# Shaping a nanobody against a PaaI family thioesterase

The target is a PaaI family thioesterase from Rhodovulum sulfidophilum.

Target sequence: MEIAERHSNAEGRMHGGVIASLLDAACGLPVRFIAPETDLVRAVTLTLSVSYIAAPKGPRVRATGRITGGGHRLVFSSGEVRDTDGRLIATATGSFKRLAPAAPGPTSKEPT

Starting nanobody, numbered sequentially along the chain: EVQLVESGGGLVQAGGSLRLSCVASGIILEESFIAWYRQPPGNERDWVATIFFDFIKYADSVKGRFTVSRDNAKNTLYLQMNSLEPEDTATYYCWDDYNNIWGQGTLVTVSS

Backbone model:
Amino acid sequence: MEIAERHSNAEGRMHGGVIASLLDAACGLPVRFIAPETDLVRAVTLTLSVSYIAAPKGPRVRATGRITGGGHRLVFSSGEVRDTDGRLIATATGSFKRLAPAAPGPTSKEPT
Amino acid sequence: EVQLVESGGGLVQAGGSLRLSCVASGIILEESFIAWYRQPPGNERDWVATIFFDFIKYADSVKGRFTVSRDNAKNTLYLQMNSLEPEDTATYYCWDDYNNIWGQGTLVTVSS
């Protein structure tokens, strides 16, 4: 699964924090969509280990993530961030915990 | 304080179109994992679509008929619904994953 983000070409603004957020998002996306894609589950990040490799040279980066292992409840993913020239900017590995399928709505506790 | 407010629901004939809005405050939608859900009368809530940065995904039942878009300047999420069918009758909600916050919902009724 892919996510793109436009970044500012200013010193420090496309920092490790933004890159880490994109990697967390990209690694977590495939964990939330259980096949068949009629179900969406919540998931929480347990660990995320990021390696910063290079600074992006353009205004935009793209993060990708995929499941690498685990079971139904505990899931492992890996991801990477590349710039528009395909240059590797960062990588991550992470672990995620699936919560209940489909988040509860306004009717889950008190009437709306 | 995080708030999501849906609007744009109403009564429409089969084959018609509606556009729903979800206005957010207290969060930045551009960076948020946001989903549209719907709850048909007397039934469980169903996932409709998700948007997260530029990632967009639809439930199979609405593919090709519904379109999600986001206006970042207005911090507003849209659901364009075309070719509406009576089974699309439901209360439609937007949902923010991180805070687990739901809007109040907007009712869509599709008549034969």

Every structure and every effect on binding here is computed rather than measured.

## CDR2 and its surroundings

Trial 1 makes two edits, A35L in CDR1 and D54G in CDR2. Binder A35 only grazes target L40, while binder D54 lies against target A4 and hydrogen-bonds to its backbone. Is this variant predicted to bind more strongly?

Result: No, it is predicted to bind more weakly, and no reliable pose emerges. Glycine cannot supply a side-chain hydrogen bond and leucine may crowd its neighbours, but either edit could be responsible.

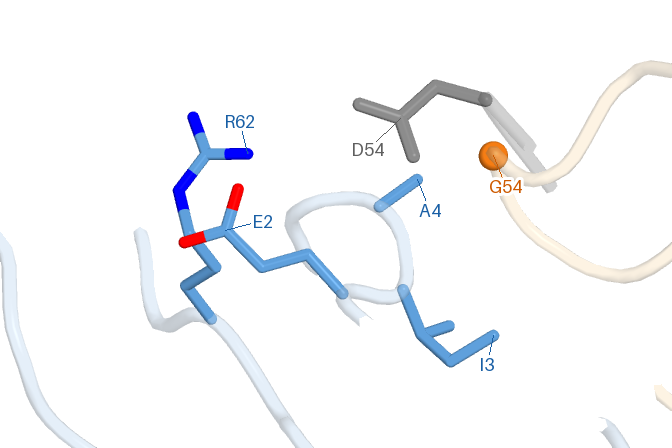
D54G near target E2, I3, A4 and R62, with the old side chain gray, the new one orange and target residues blue. Dashes in these pictures mark polar contacts in a single prediction; the description keeps to bonds found in a majority of the models.

Trial 2 pairs D54E with F55H. Binder D54 holds the backbone of target A4, and binder F55 rests on target M1, L29 and F33. Assume both edits are introduced: is binding predicted to drop?

Result: Yes, it is predicted to drop, and the nanobody's placement is again uncertain. Polar histidine may suit that greasy patch poorly, though the longer acid could also contribute.

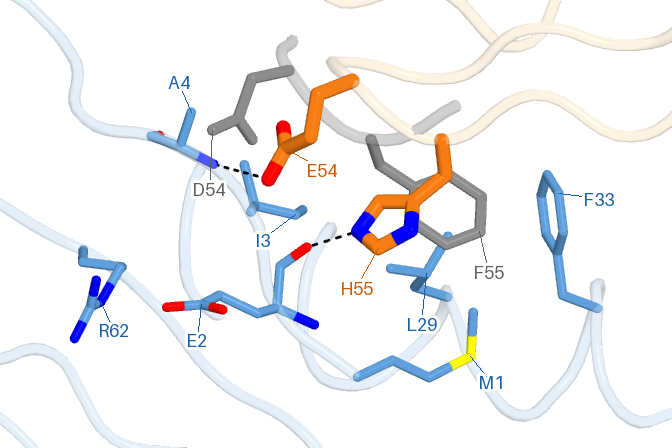
D54E and F55H near target M1, A4, L29 and F33.

Trial 3 turns to binder F52, which sits on A25 and L29 of the target helix. Suppose we swap in F52H: would that be a predicted upgrade?

Result: No, the prediction is more of a wash. Histidine keeps target A25 but lets go of L29. Binder D54 loses its hydrogen bond while binder W102 gains one to the backbone of target G105, so the changes may cancel.

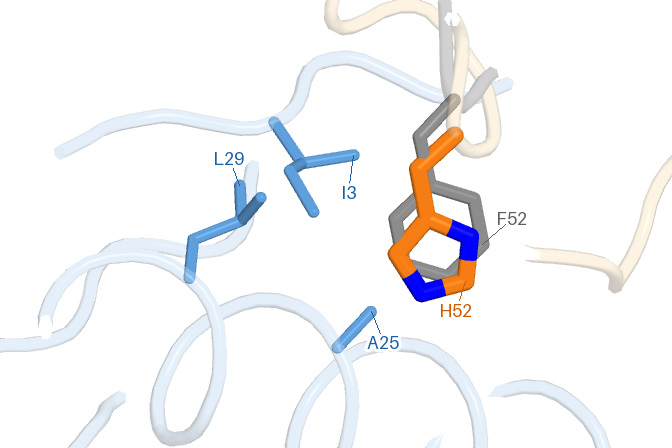
F52H beside target I3, A25 and L29.

Trial 4 replaces the same ring, over target A25 and L29, with flexible methionine. Does F52M strengthen or weaken the modelled complex?

Result: It does neither. Methionine also keeps only target A25, with some contacts traded elsewhere. The contact between phenylalanine and target L29 seems dispensable.

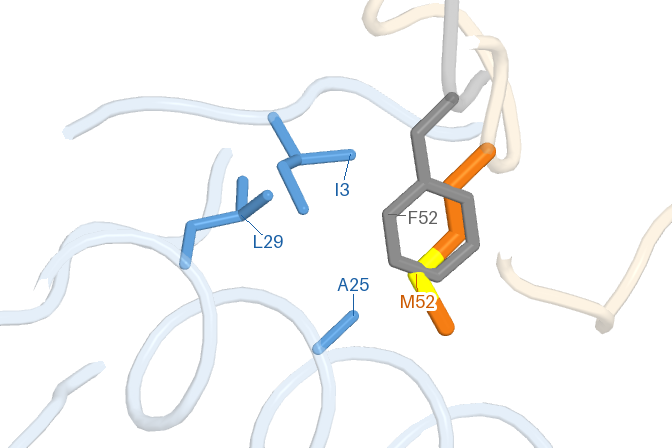
F52M beside target I3, A25 and L29.

Trial 5 tests T50I in CDR2, where the threonine touches target F33. Relative to the running best, still the starting design, is this variant predicted to be tighter or looser?

Result: Tighter, by prediction, and T50I is carried forward. Isoleucine reaches both F33 and L40 of the target, probably suiting these nonpolar residues better than a hydroxyl does. Binder framework residue W47 also trades its contact with target F33 for a hydrogen bond to the backbone of target T38.

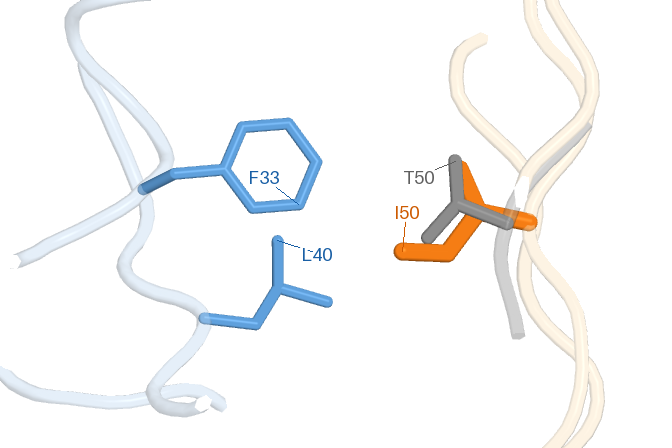
T50I beside target F33 and L40.

Trial 6 adds two hydroxyls through F52Y and F55Y. In the running best, binder F52 touches target A25, and binder F55 touches target L29 and F33. Is the variant predicted to bind more strongly?

Result: Yes, stronger binding is predicted, and both tyrosines join the running best. Binder Y52 rests on target A25 and binder Y55 on target L29. No new contact explains the gain, and neither edit can take sole credit.

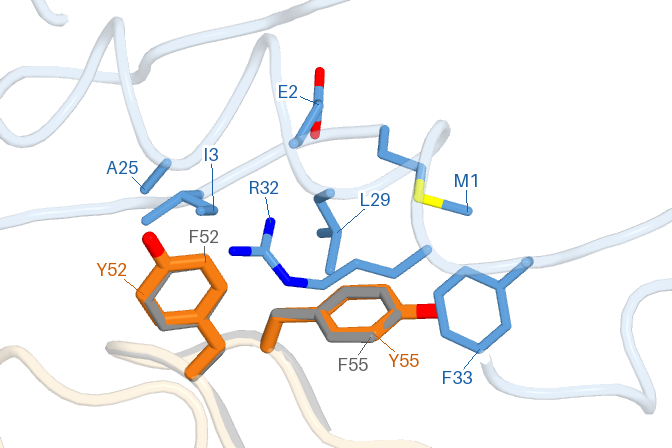
F52Y and F55Y near target A25, L29, R32 and F33.

## CDR3 at target R42, and CDR2 along the helix

Trial 7 combines W95L and N100I in CDR3, where both original residues lie against target R42. With these introduced, is binding predicted to drop?

Result: Yes, a drop is predicted. Binder I100 keeps target R42 and adds P104, but binder L95 makes no lasting contact. Tryptophan's broad ring is a good partner for arginine, so its loss is a plausible cause, though not an isolated one.

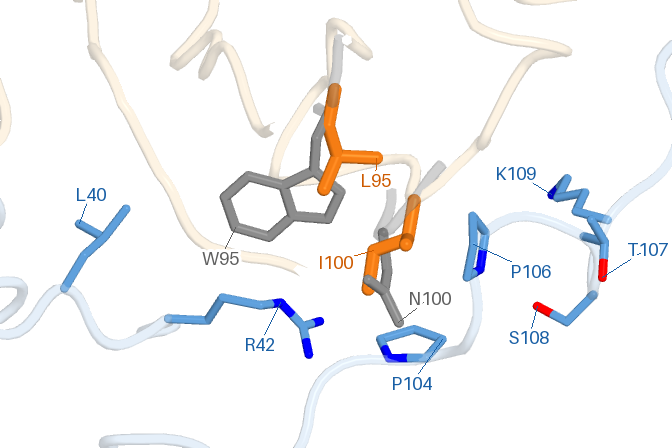
W95L and N100I near target L40, R42 and P104.

Trial 8 makes Y55I and Y98A. Binder Y55 leans on target L29, while Y98, in CDR3, only brushes target R42. Suppose both are swapped in: should we expect an upgrade?

Result: No, a large predicted downgrade. Binder I55 touches target A4 and L29, but the nanobody shifts and its F53 leaves target I3 and L22. One or both tyrosines may help hold the orientation that seats F53.

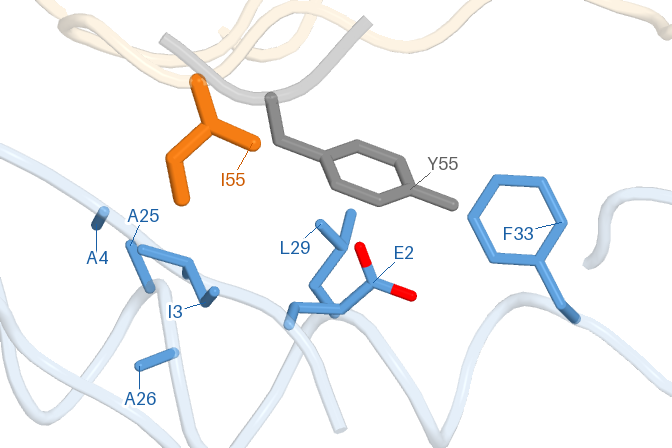
Y55I near target A4, L29 and F33.

## CDR2 between the target's first strand and helix

Trial 9 combines D54W with the reversion Y55F. The aspartate hydrogen-bonds to the backbone of target A4, and the tyrosine touches target L29. Does the pair strengthen or weaken the modelled complex?

Result: It greatly weakens the modelled complex. Binder F55 keeps target L29, and binder W54 spreads over target A4, R6 and L22 without the hydrogen bond. The pose moves and binder F53 again loses target I3 and L22, perhaps displaced by its bulky new neighbour.

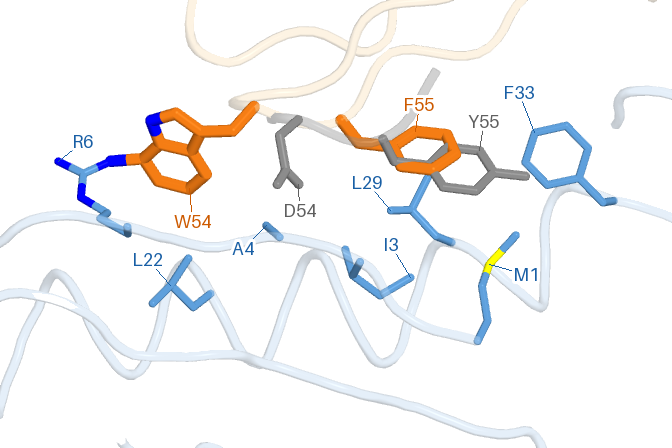
D54W and Y55F near target A4, R6, L22 and L29.

Trial 10 makes Y52H alone, at the ring resting on target A25. Relative to the running best, is the predicted binding tighter or looser?

Result: Looser, by prediction. Histidine still touches target A25, but binder D97 stops pressing against target R42. Histidine matches phenylalanine in trial 3 yet falls short of tyrosine here, which suggests that F52Y contributes to the gain in trial 6.

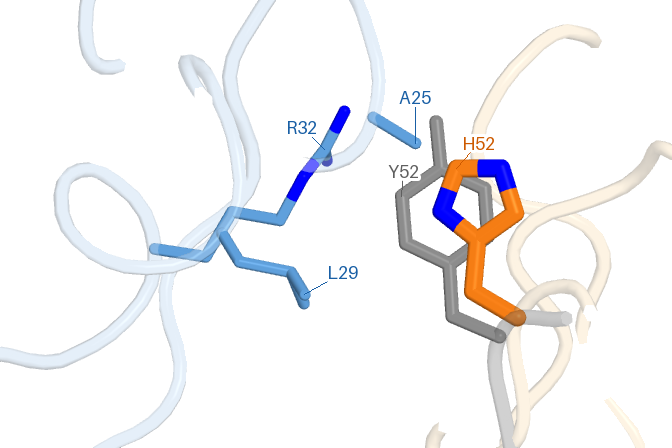
Y52H beside target A25, L29 and R32.

Trial 11 isolates D54E, lengthening the acid that hydrogen-bonds to target A4. Is this variant predicted to bind more strongly?

Result: No, predicted binding is comparable, and D54 stays. Glutamate gives up the hydrogen bond and lies against target E5 despite their like charges. That bond therefore seems not to be essential, and F55H becomes the likelier culprit in trial 2, although the background differs.

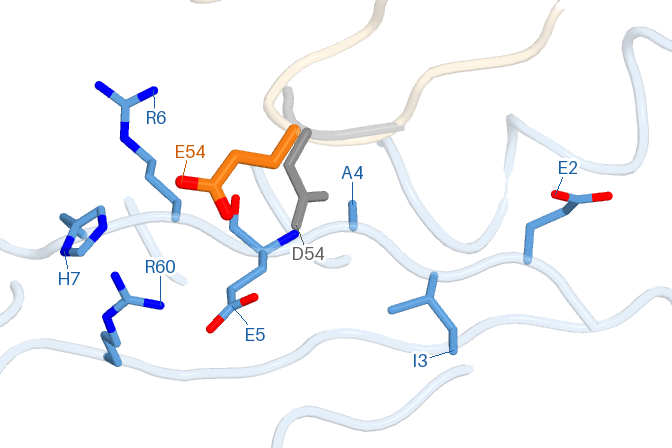
D54E near target A4, E5 and R6.

Trial 12 pairs F33T with D54V. The binder's own F33, in CDR1, covers target L29, R32 and L40, while its D54 holds target A4. Assume both edits are made: is binding predicted to drop?

Result: Yes, it is predicted to drop steeply, leaving no trustworthy pose. Threonine is probably too small to bridge those three residues, and valine removes a polar group beside the target strand. Their effects cannot be separated.

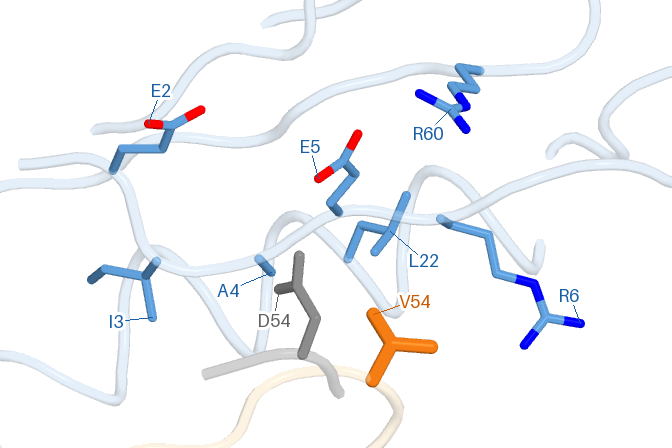
D54V near target I3, A4, E5 and L22.

Trial 13 makes Y55S and N99S. Binder Y55 contacts target L29, whereas N99, in CDR3, has no regular partner. Would swapping in two serines be a predicted upgrade?

Result: No, a large downgrade is predicted. Binder S55 merely skims target I3 and A4, and binder S99 remains unengaged. The nanobody repositions, parting its F33 from target L40 and breaking the bond from its W47 to target T38. Losing the ring at 55 is the likelier cause.

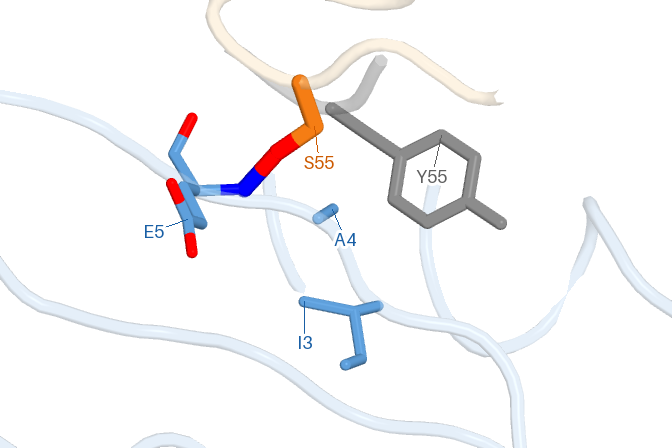
Y55S near target I3, A4 and E5, with the old binder laid onto the new pose.

Trial 14 changes two neighbours, F53L and D54I. Binder F53 nestles against target I3, L22 and A25, next to the bond from binder D54 to target A4. Do these edits strengthen or weaken the modelled complex?

Result: They weaken it sharply in the prediction, and the pose changes. Binder L53 hardly reaches target A4, L22 and A25, while binder I54 touches target A4 and E5 with no hydrogen bond. Leucine may underfill the ring's space, and isoleucine may suit the polar strand edge poorly.

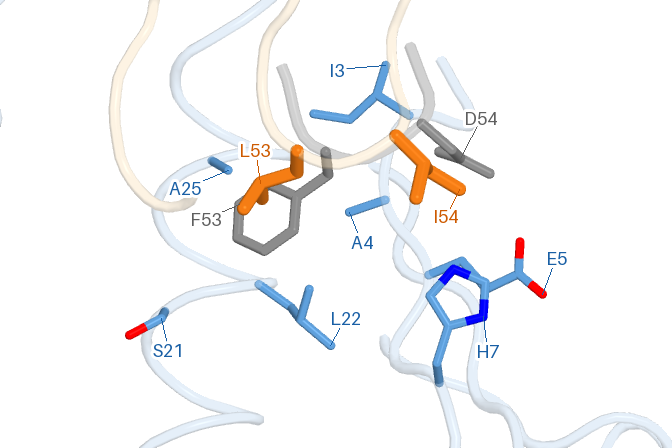
F53L and D54I near target I3, A4, E5, L22 and A25.

Trial 15 combines F53Y and Y98K. Binder F53 contacts target I3, L22 and A25, and binder Y98 just grazes target R42. Against the running best, is this variant predicted to be tighter or looser?

Result: It is predicted to be tighter, and both edits are kept. Binder Y53 retains all three contacts and adds target E5, while the backbone of binder K98 hydrogen-bonds to target R42. Either addition could account for the gain.

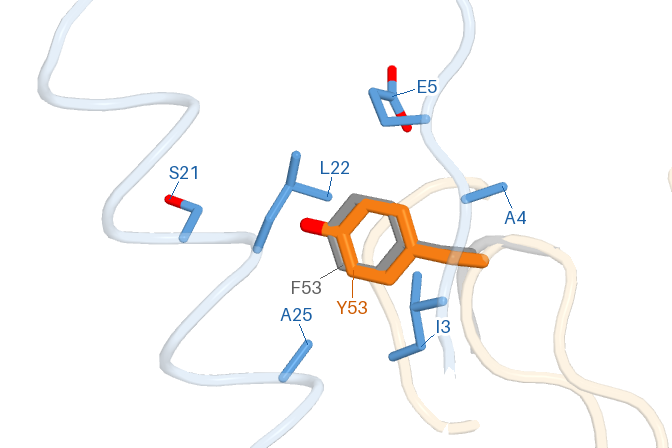
F53Y near target I3, E5, L22 and A25.

## The helix face and its charged rim

Trial 16 pairs Y52H with K57F in CDR2. Binder Y52 touches target A25, and binder K57 lies on target F33 while forming a salt bridge with target E37. Is the variant predicted to bind more strongly?

Result: No, the prediction is comparable, so the running best stands. Binder H52 keeps target A25, and binder F57 covers target L29 and F33 without the bridge. In a shifted pose, binder Y53 loses target L22 and A25, but binder Y37 and R45 engage target D39, which may compensate.

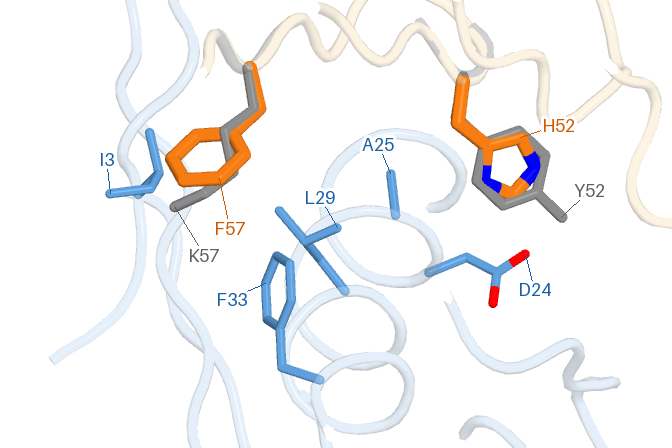
Y52H and K57F near target A25, L29 and F33, with the old binder laid onto the new pose.

Trial 17 makes E30R and Y52T. Binder E30, in CDR1, sits near the like-charged target E5, and binder Y52 rests on target A25. Assume both are introduced: is binding predicted to drop?

Result: Yes, it is predicted to drop. Binder R30 forms a salt bridge with target E5, but binder T52 scarcely reaches target I3, A25 and L29. The lost packing probably outweighs any benefit from the charge reversal, which is not tested alone.

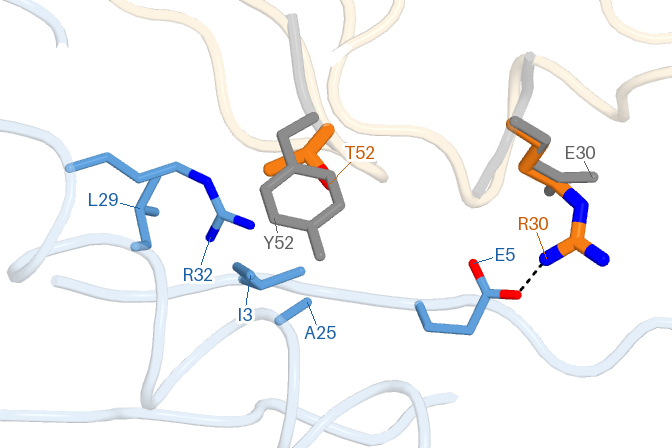
E30R and Y52T near target I3, E5, A25 and L29.

Trial 18 combines I28D and K57F. Binder I28, in CDR1, has no stable target contact, while binder K57 engages target F33 and E37. Suppose both are swapped in: is that a predicted upgrade?

Result: No, it is a large predicted downgrade. Binder D28 finds no partner, and binder F57 trades the salt bridge for target L29 while keeping F33. The nanobody moves, its Y37 losing target L40 and its Y53 losing target L22. Since K57F is tolerated alongside Y52H, I28D may be disturbing the shape of CDR1.

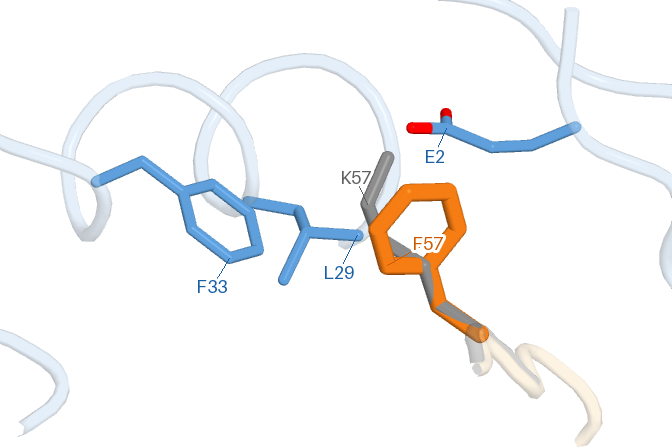
K57F near target E2, L29 and F33, with the old binder laid onto the new pose.

## The whole interface

The best design overall comes from trial 15 and carries T50I, F52Y, F53Y, F55Y and Y98K. It is predicted to bind far better than the start, with moderate confidence in the modelled interface.

Final sequence: EVQLVESGGGLVQAGGSLRLSCVASGIILEESFIAWYRQPPGNERDWVAIIYYDYIKYADSVKGRFTVSRDNAKNTLYLQMNSLEPEDTATYYCWDDKNNIWGQGTLVTVSS

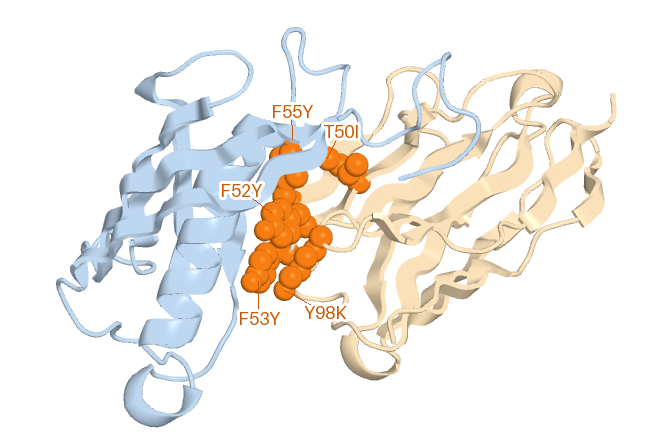
The final complex, with the target pale blue, the binder pale orange and side chains that differ from the start as orange spheres.

What does this target want from a binder? The predictions favor aromatic cover along its helix and first strand: binder Y52 on target A25, Y53 on target I3, E5, L22 and A25, and Y55 on target M1, L29 and F33. Nearby they favor nonpolar packing, with binder I50 on target F33 and binder F33, Y37 and W47 around target L40. Only T50I shows a gain as a single edit.

Around this core, the favored design keeps an acid at binder position 54, where aspartate and glutamate fare alike. Binder D97 forms salt bridges with target R32 and R42, and binder W95, N100 and the K98 backbone also gather around that second arginine.

The predictions discourage small or aliphatic replacements for the rings at binder positions 33, 53, 55 and 95, giving up tyrosine at 52, and glycine or hydrophobic residues at 54, though most of these warnings rest on paired edits. They favor modest changes that preserve the rings and the pose over new contacts that come with moving the nanobody.